Substitutions in a minibinder against bacterial uridine kinase

The target was bacterial uridine kinase, possibly a single domain of it: MDIDSKTIVLVEGMLLFKNELNQYFDYKVFLDVSGTEILKRGKQRDVPKFGLGILQKYRERYIPVYHRYLEIDKPITSAHMVIDNNNIEDPIILKK

The starting binder was: RLERLRRLARELADALRREGRAGVFSVDAADSPKRVEKLLRALRRELGRPLVTFRQDPPSPEELRRRLEEAYRRRGRRVPPGRVR

All structures and binding outcomes described here were computed, and none was measured.

The binder bearing leucine in place of Phe25 and alanine in place of Ser26 was predicted to outperform the starting design. Both positions, on the binder's first strand, kept their backbone hydrogen bonds to the target. Leu25 still lay against target Leu10 and Tyr27 but no longer reached Ile8. Ala26 faced target Phe17 and Phe25, where a methyl group may be more suitable than a hydroxyl, although neither substitution was tested alone. This design became the incumbent, the best so far and the basis for further changes.

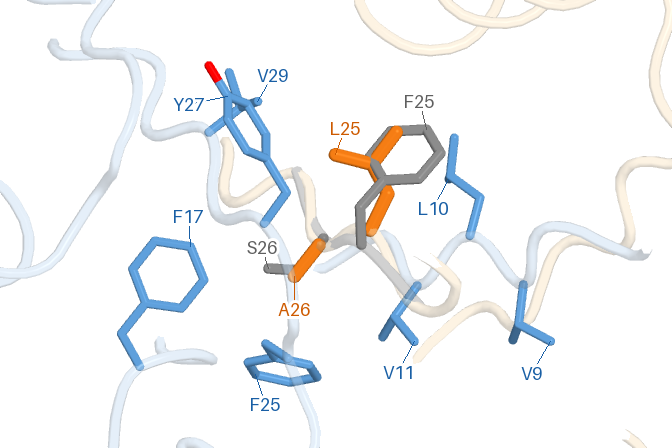
Leucine in place of Phe25 and alanine in place of Ser26, with old side chains gray, new ones orange, and target residues including Leu10, Phe17 and Tyr27 blue. Dashes in these pictures mark polar contacts in a single prediction; the text follows the consensus of the predictions, so the two can differ.

Predicted affinity went down with glutamine in place of Asp28 and lysine in place of Val36. On the first strand, Gln28 kept the hydrogen bonds to target Tyr69 and the backbone of Leu15 and Leu16. On the second helix, Lys36 formed a salt bridge with target Glu12, while binder Ala30 lost contact with target Tyr66. The longer side chains may have fitted less comfortably despite the new charge pair. The incumbent stayed.

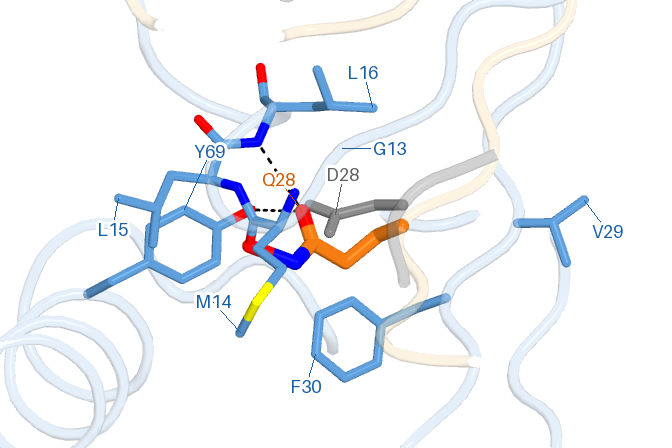
Glutamine in place of Asp28, among target Met14, Leu15, Leu16 and Tyr69.

Given lysine in place of both Arg35 and Arg74, on the second and third helices, the next design was expected to roughly equal the incumbent. Lys35 still contacted target Asn85 and Ile88, and Lys74 still rested on target Ile3. Another long, positive side chain apparently served as well, and neither was adopted.

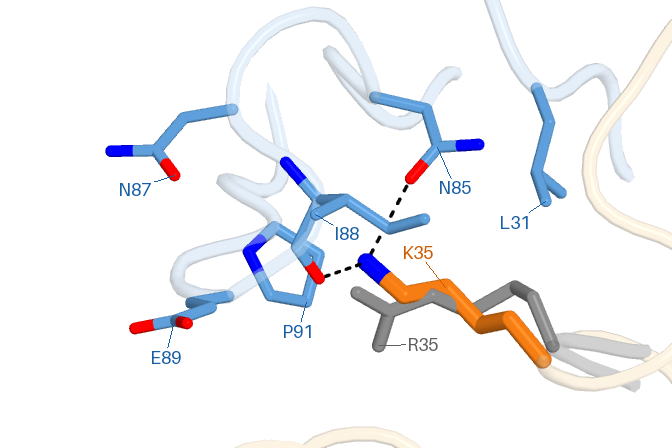
Lysine in place of Arg35, near target Asn85 and Ile88.

With methionine in place of Phe54 and glutamate in place of Arg55, both on the second strand, the binder was modelled to bind about as tightly as the incumbent. Met54 preserved the backbone pairing and the nonpolar contact with target Val9 and Val11. Glu55 replaced a salt bridge to target Glu12 with a clash of negative charges, so that bridge may have contributed little. The pair was not kept.

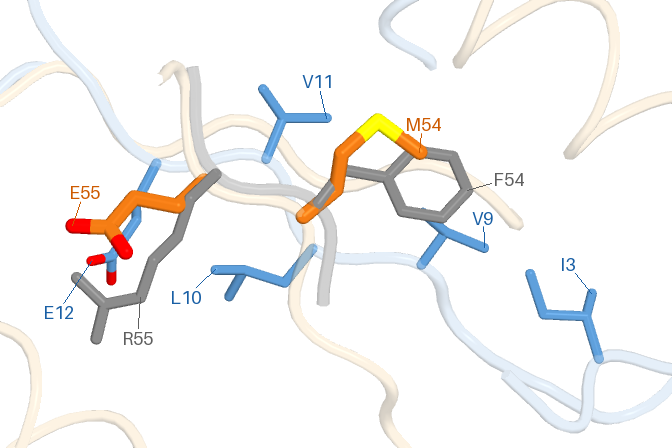
Methionine in place of Phe54 and glutamate in place of Arg55, beside target Val9, Val11 and Glu12.

The computed change in binding was negligible for methionine in place of both Val27 and Phe54, with isoleucine in place of Leu64. Met27 reached target Leu31 from the first strand and Ile64 reached target Leu21 from the third helix, while Met54 gave up target Ile3. These exchanges among nonpolar residues left the strand pairing intact, and the incumbent stood.

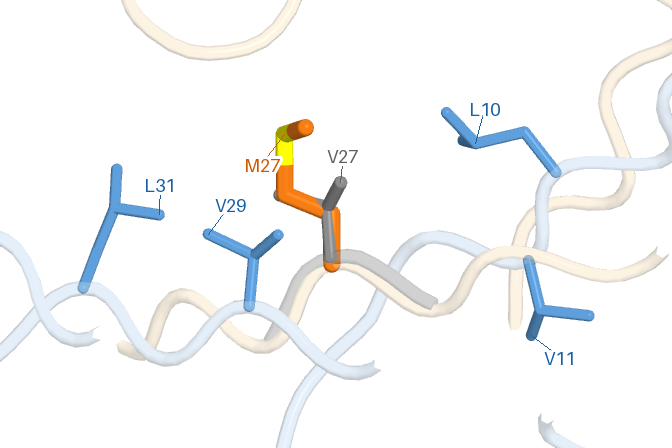
Methionine in place of Val27, near target Leu10, Val29 and Leu31.

Modelling suggested that tryptophan in place of Ala71 and serine in place of Pro81 had little effect on recognition of the target. From the third helix, the large ring settled against target Thr7 and Val9, but nearby contacts with target Met1, Ile8 and Leu10 disappeared, perhaps offsetting it. Loop residue Ser81, like the proline, only grazed target Gln23. Neither was carried forward.

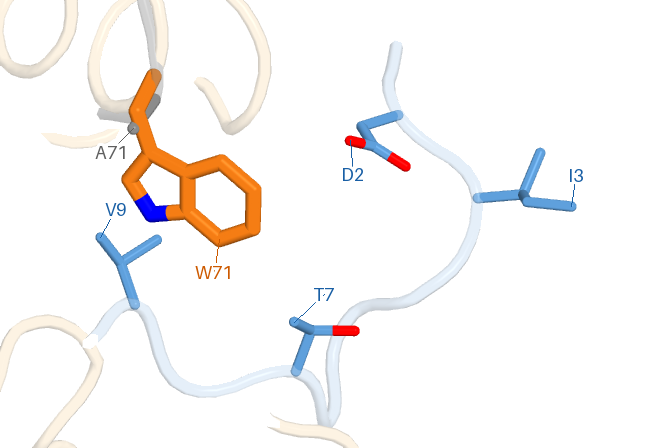
Tryptophan in place of Ala71, beside target Ile3, Thr7 and Val9.

The binder bearing arginine in place of Ala29 and lysine in place of Leu47 underperformed the incumbent in the predictions. Arg29, at the end of the first strand, gained a salt bridge with target Glu12 but left target Leu31. Lys47, on the second helix, lost the leucine's contact with target Ile8. Trading nonpolar packing for charge was a plausible cause at either site, and both substitutions were dropped.

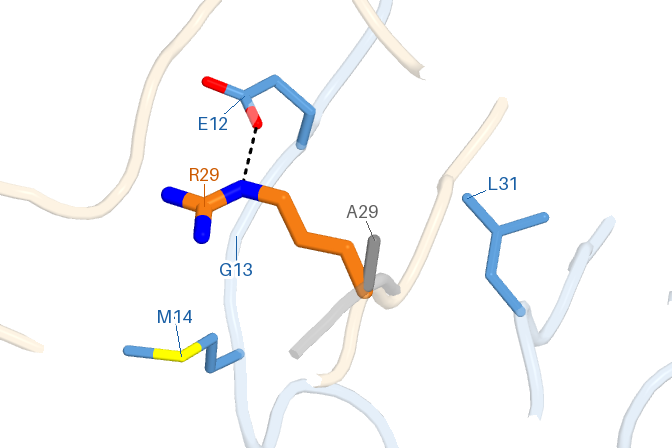
Arginine in place of Ala29, near target Glu12, Met14 and Leu31.

Predicted affinity fell sharply with methionine in place of Ala15, phenylalanine in place of both Val24 and Arg65, and tyrosine in place of Leu68. Met15 and Phe65 kept their predecessors' partners, target Tyr27 and Tyr24. Phe24 spread from the first strand onto target Val9 and Val11, while Tyr68, on the third helix, lost the leucine's hold on target Val11 and Tyr24. The rings at binder positions 24 and 68 may have competed for space that suited smaller residues. The design was discarded.

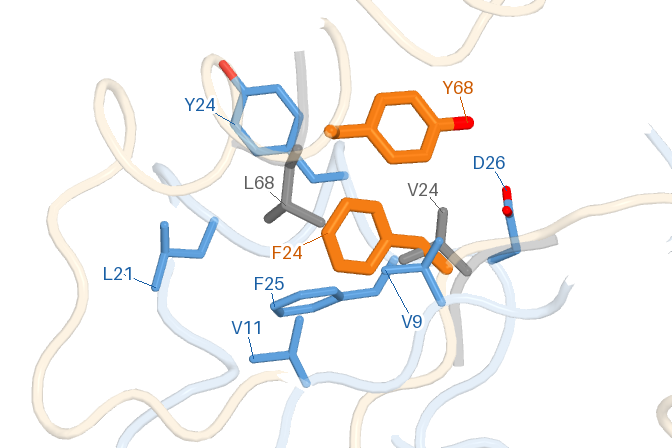
Phenylalanine in place of Val24 and tyrosine in place of Leu68, around target Val11, Tyr24 and Phe25.

Given tryptophan in place of Asp28 and threonine in place of Asp31, the design was expected to fall short of the incumbent. Trp28 touched only target Leu31, forfeiting all the aspartate's hydrogen bonds, including the backbone pairing with target Val29 and Leu31. The ring was probably too bulky for that site. In the following loop, Thr31 also lost the salt bridge to target Arg41. Neither was kept.

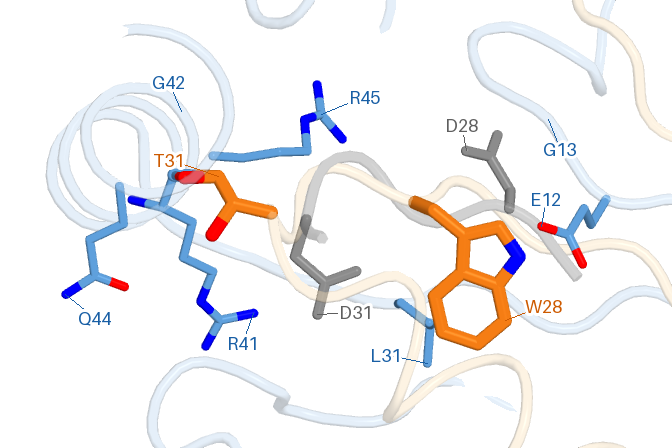
Tryptophan in place of Asp28 and threonine in place of Asp31, near target Leu31 and Arg41, with the old binder laid onto the new pose.

With serine in place of Asp31, histidine in place of Arg49, tyrosine in place of Phe54 and phenylalanine in place of Gln56, the binder was predicted to hold the target about as tightly as before. The salt bridge to target Arg41 and hydrogen bonds to the backbone of target Lys6 and Met14 were lost. However, the second strand stayed paired, and binder Ser32 gained hydrogen bonds to target Arg41 and Asn85, possibly compensating. The incumbent remained.

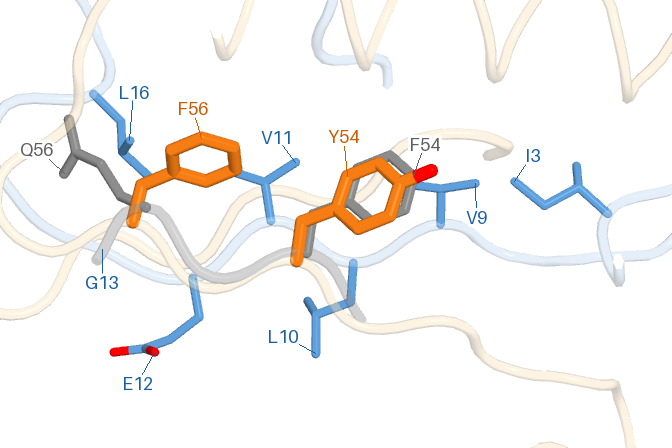
Tyrosine in place of Phe54 and phenylalanine in place of Gln56, near target Val9, Glu12 and Leu16.

The computed change in binding was an increase for aspartate in place of Gly23 and valine in place of Leu40. Asp23, just before the first strand, kept its backbone hydrogen bonds but sat near the like charge of target Asp26. Val40, on the second helix, still met target Leu10. Elsewhere, binder Arg21 reached target Asp26, and binder Ser32 bonded to target Arg41 and Asn85. The contacts did not clearly explain the gain. This design became the incumbent.

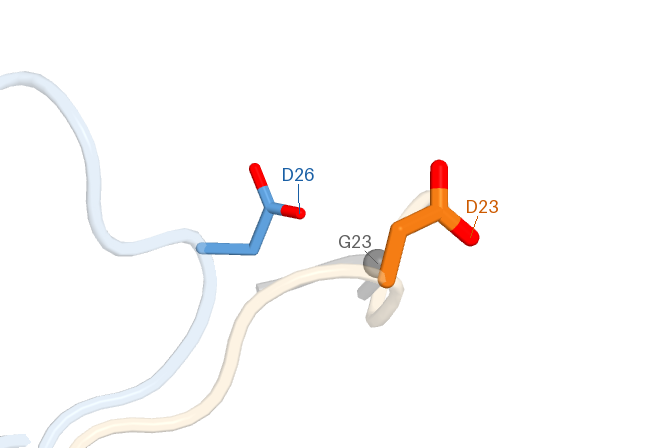
Aspartate in place of Gly23, beside target Asp26.

Modelling suggested that glycine in place of Ala15, valine in place of Leu16, glutamine in place of Arg75 and threonine in place of Val84 together enhanced recognition. On the first helix, Val16 stayed against target Tyr27, which Gly15 hardly reached. Gln75, on the third helix, kept only the hydrogen bond to the backbone of target Thr7, and position 84 had no lasting contact before or after. Binder Leu25 exchanged target Tyr27 for Ile8. No obvious cause emerged from these contacts, but all four substitutions entered the incumbent.

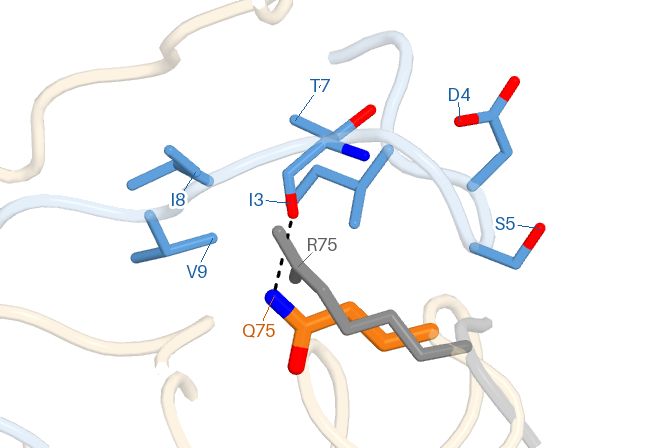
Glutamine in place of Arg75, near target Ile3, Ser5 and Thr7.

The binder bearing isoleucine in place of Val27 and leucine in place of Phe54 was predicted to perform like the incumbent. Ile27 reproduced the valine's contacts, and Leu54 still covered target Val9 and Val11 while exchanging Ile3 for Met1. As with methionine earlier, position 54 seemed not to need an aromatic ring. Neither substitution was adopted.

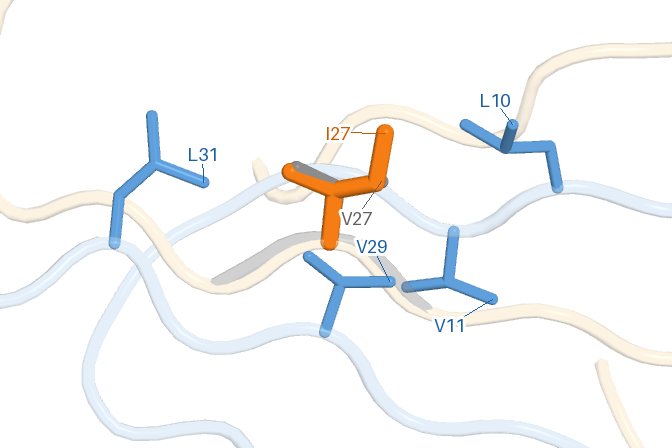
Isoleucine in place of Val27, near target Leu10 and Val11.

Predicted affinity went up with isoleucine in place of Pro61, glutamine in place of Arg65 and arginine in place of Gly82. On the third helix, Ile61 lay against target Glu20 and Leu21, which the proline had only brushed. Gln65 stayed on target Tyr24 and added a hydrogen bond to the backbone of Glu20. Arg82 made little contact itself, but its loop neighbour Arg83 now bonded to target Gln23. Closer coverage of this patch probably helped, though no single substitution could be credited. All three joined the incumbent.

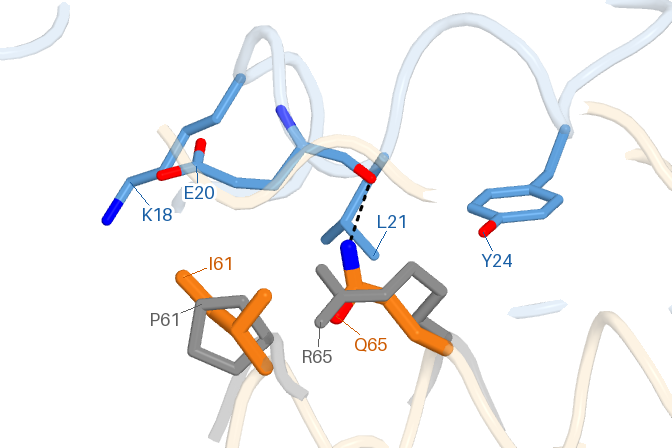
Isoleucine in place of Pro61 and glutamine in place of Arg65, beside target Glu20, Leu21 and Tyr24.

Given isoleucine in place of both Leu5 and Val27, and asparagine in place of Asp28, the design was expected to match the incumbent. Position 5 remained off the interface and Ile27 behaved like valine. Asn28 kept the backbone pairing and bonded to target Tyr69 and the backbone of Met14 and Leu16. Set beside the glutamine and tryptophan designs, this suggested that compact size and hydrogen bonding mattered more here than charge. The incumbent was unchanged.

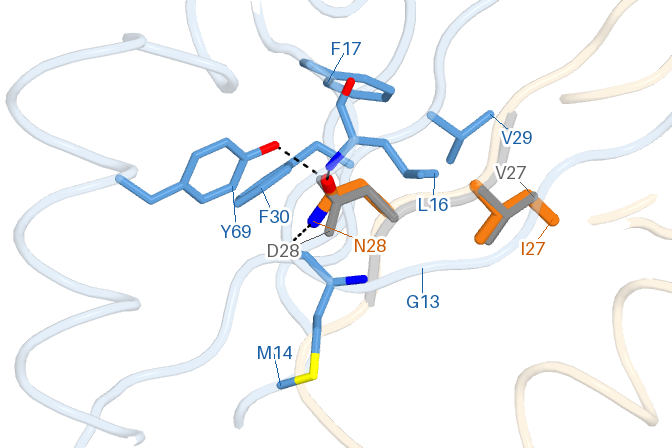
Asparagine in place of Asp28 and isoleucine in place of Val27, near target Met14, Phe17, Phe30 and Tyr69.

With lysine in place of Asp23, valine in place of Thr53 and glycine in place of Gln56, the binder was modelled to bind about as tightly as the incumbent. Lys23 kept the backbone hydrogen bonds and added a bond to the backbone of target Ser5, hinting that negative charge was not required there. Val53 stayed against target Glu12, and Gly56 retained only its backbone pairing with that residue. None was kept.

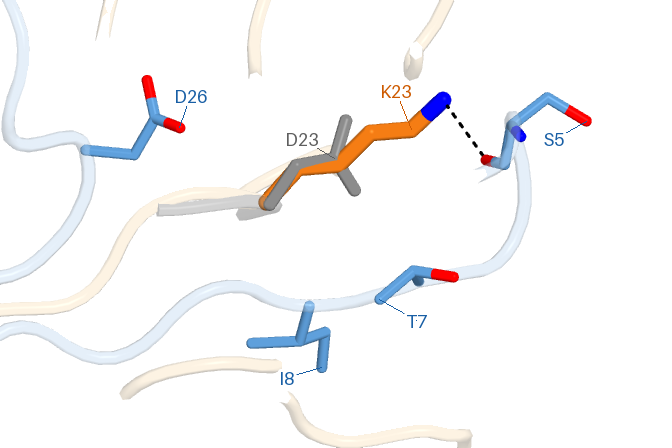
Lysine in place of Asp23, near target Ser5 and Asp26.

Essentially no change in binding was computed for isoleucine in place of Val27 with valine in place of Ala30. Ile27 again preserved the existing contacts. In the loop after the first strand, Val30 added target Met14 to the alanine's partners, target Ile38 and Tyr66, without evident benefit. The incumbent stayed.

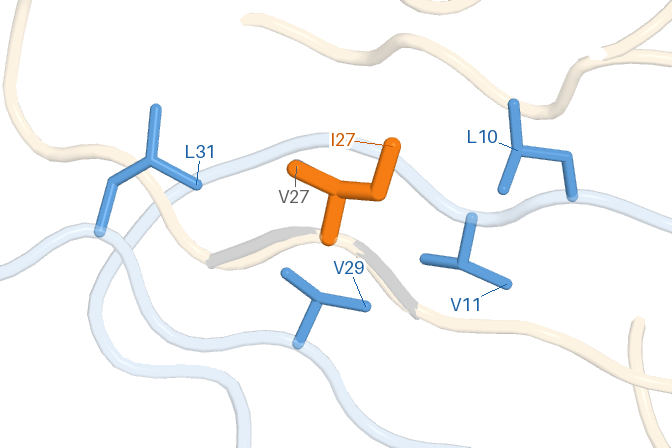
Isoleucine in place of Val27, with target Leu10, Val11, Val29 and Leu31.

The best design overall was predicted to bind far better than the starting one: RLERLRRLARELADGVRREGRADVLAVDAADSPKRVEKLVRALRRELGRPLVTFRQDPPSIEELQRRLEEAYRRQGRRVPPRRTR

It carried the new residues Gly15, Val16, Asp23, Leu25, Ala26, Val40, Ile61, Gln65, Gln75, Arg82 and Thr84, and its interface was modelled with confidence.

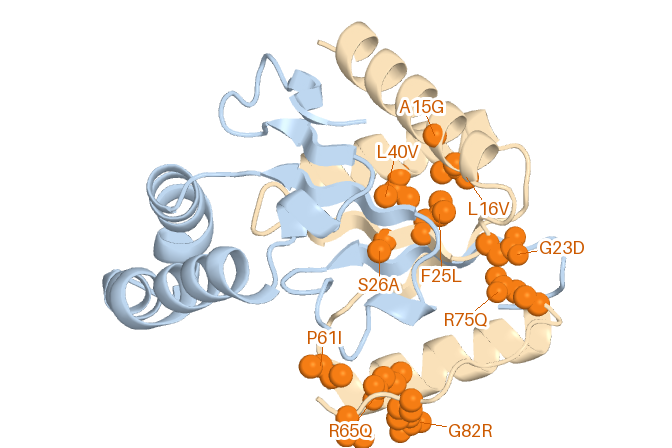
The whole final complex, with the target pale blue, the binder pale orange and side chains that differ from the start as orange spheres.

Taken together, the predictions favored a binder whose residues 23 to 29 and 50 to 56 paired backbone to backbone with the target's strands. Modest nonpolar side chains suited binder positions 24 to 27 and 29, and several larger hydrophobic ones served at 54. Position 28 did best with a short polar residue, aspartate or asparagine, bonding to target Tyr69 and the loop around Leu16. Around this core, binder Leu8, Leu12, Val16, Val40, Leu47, Leu64 and Leu68 covered nonpolar target surface, while Ile61, Gln65 and Arg83 brought packing and hydrogen bonds to target Asn19 through Tyr24.

The predictions disfavored aromatic rings at binder positions 24 and 68 together, longer or bulkier side chains at 28, and positive residues replacing nonpolar ones at 29, 36 and 47, even where a salt bridge to target Glu12 resulted. Because the substitutions always came in groups, each of these preferences remained an inference.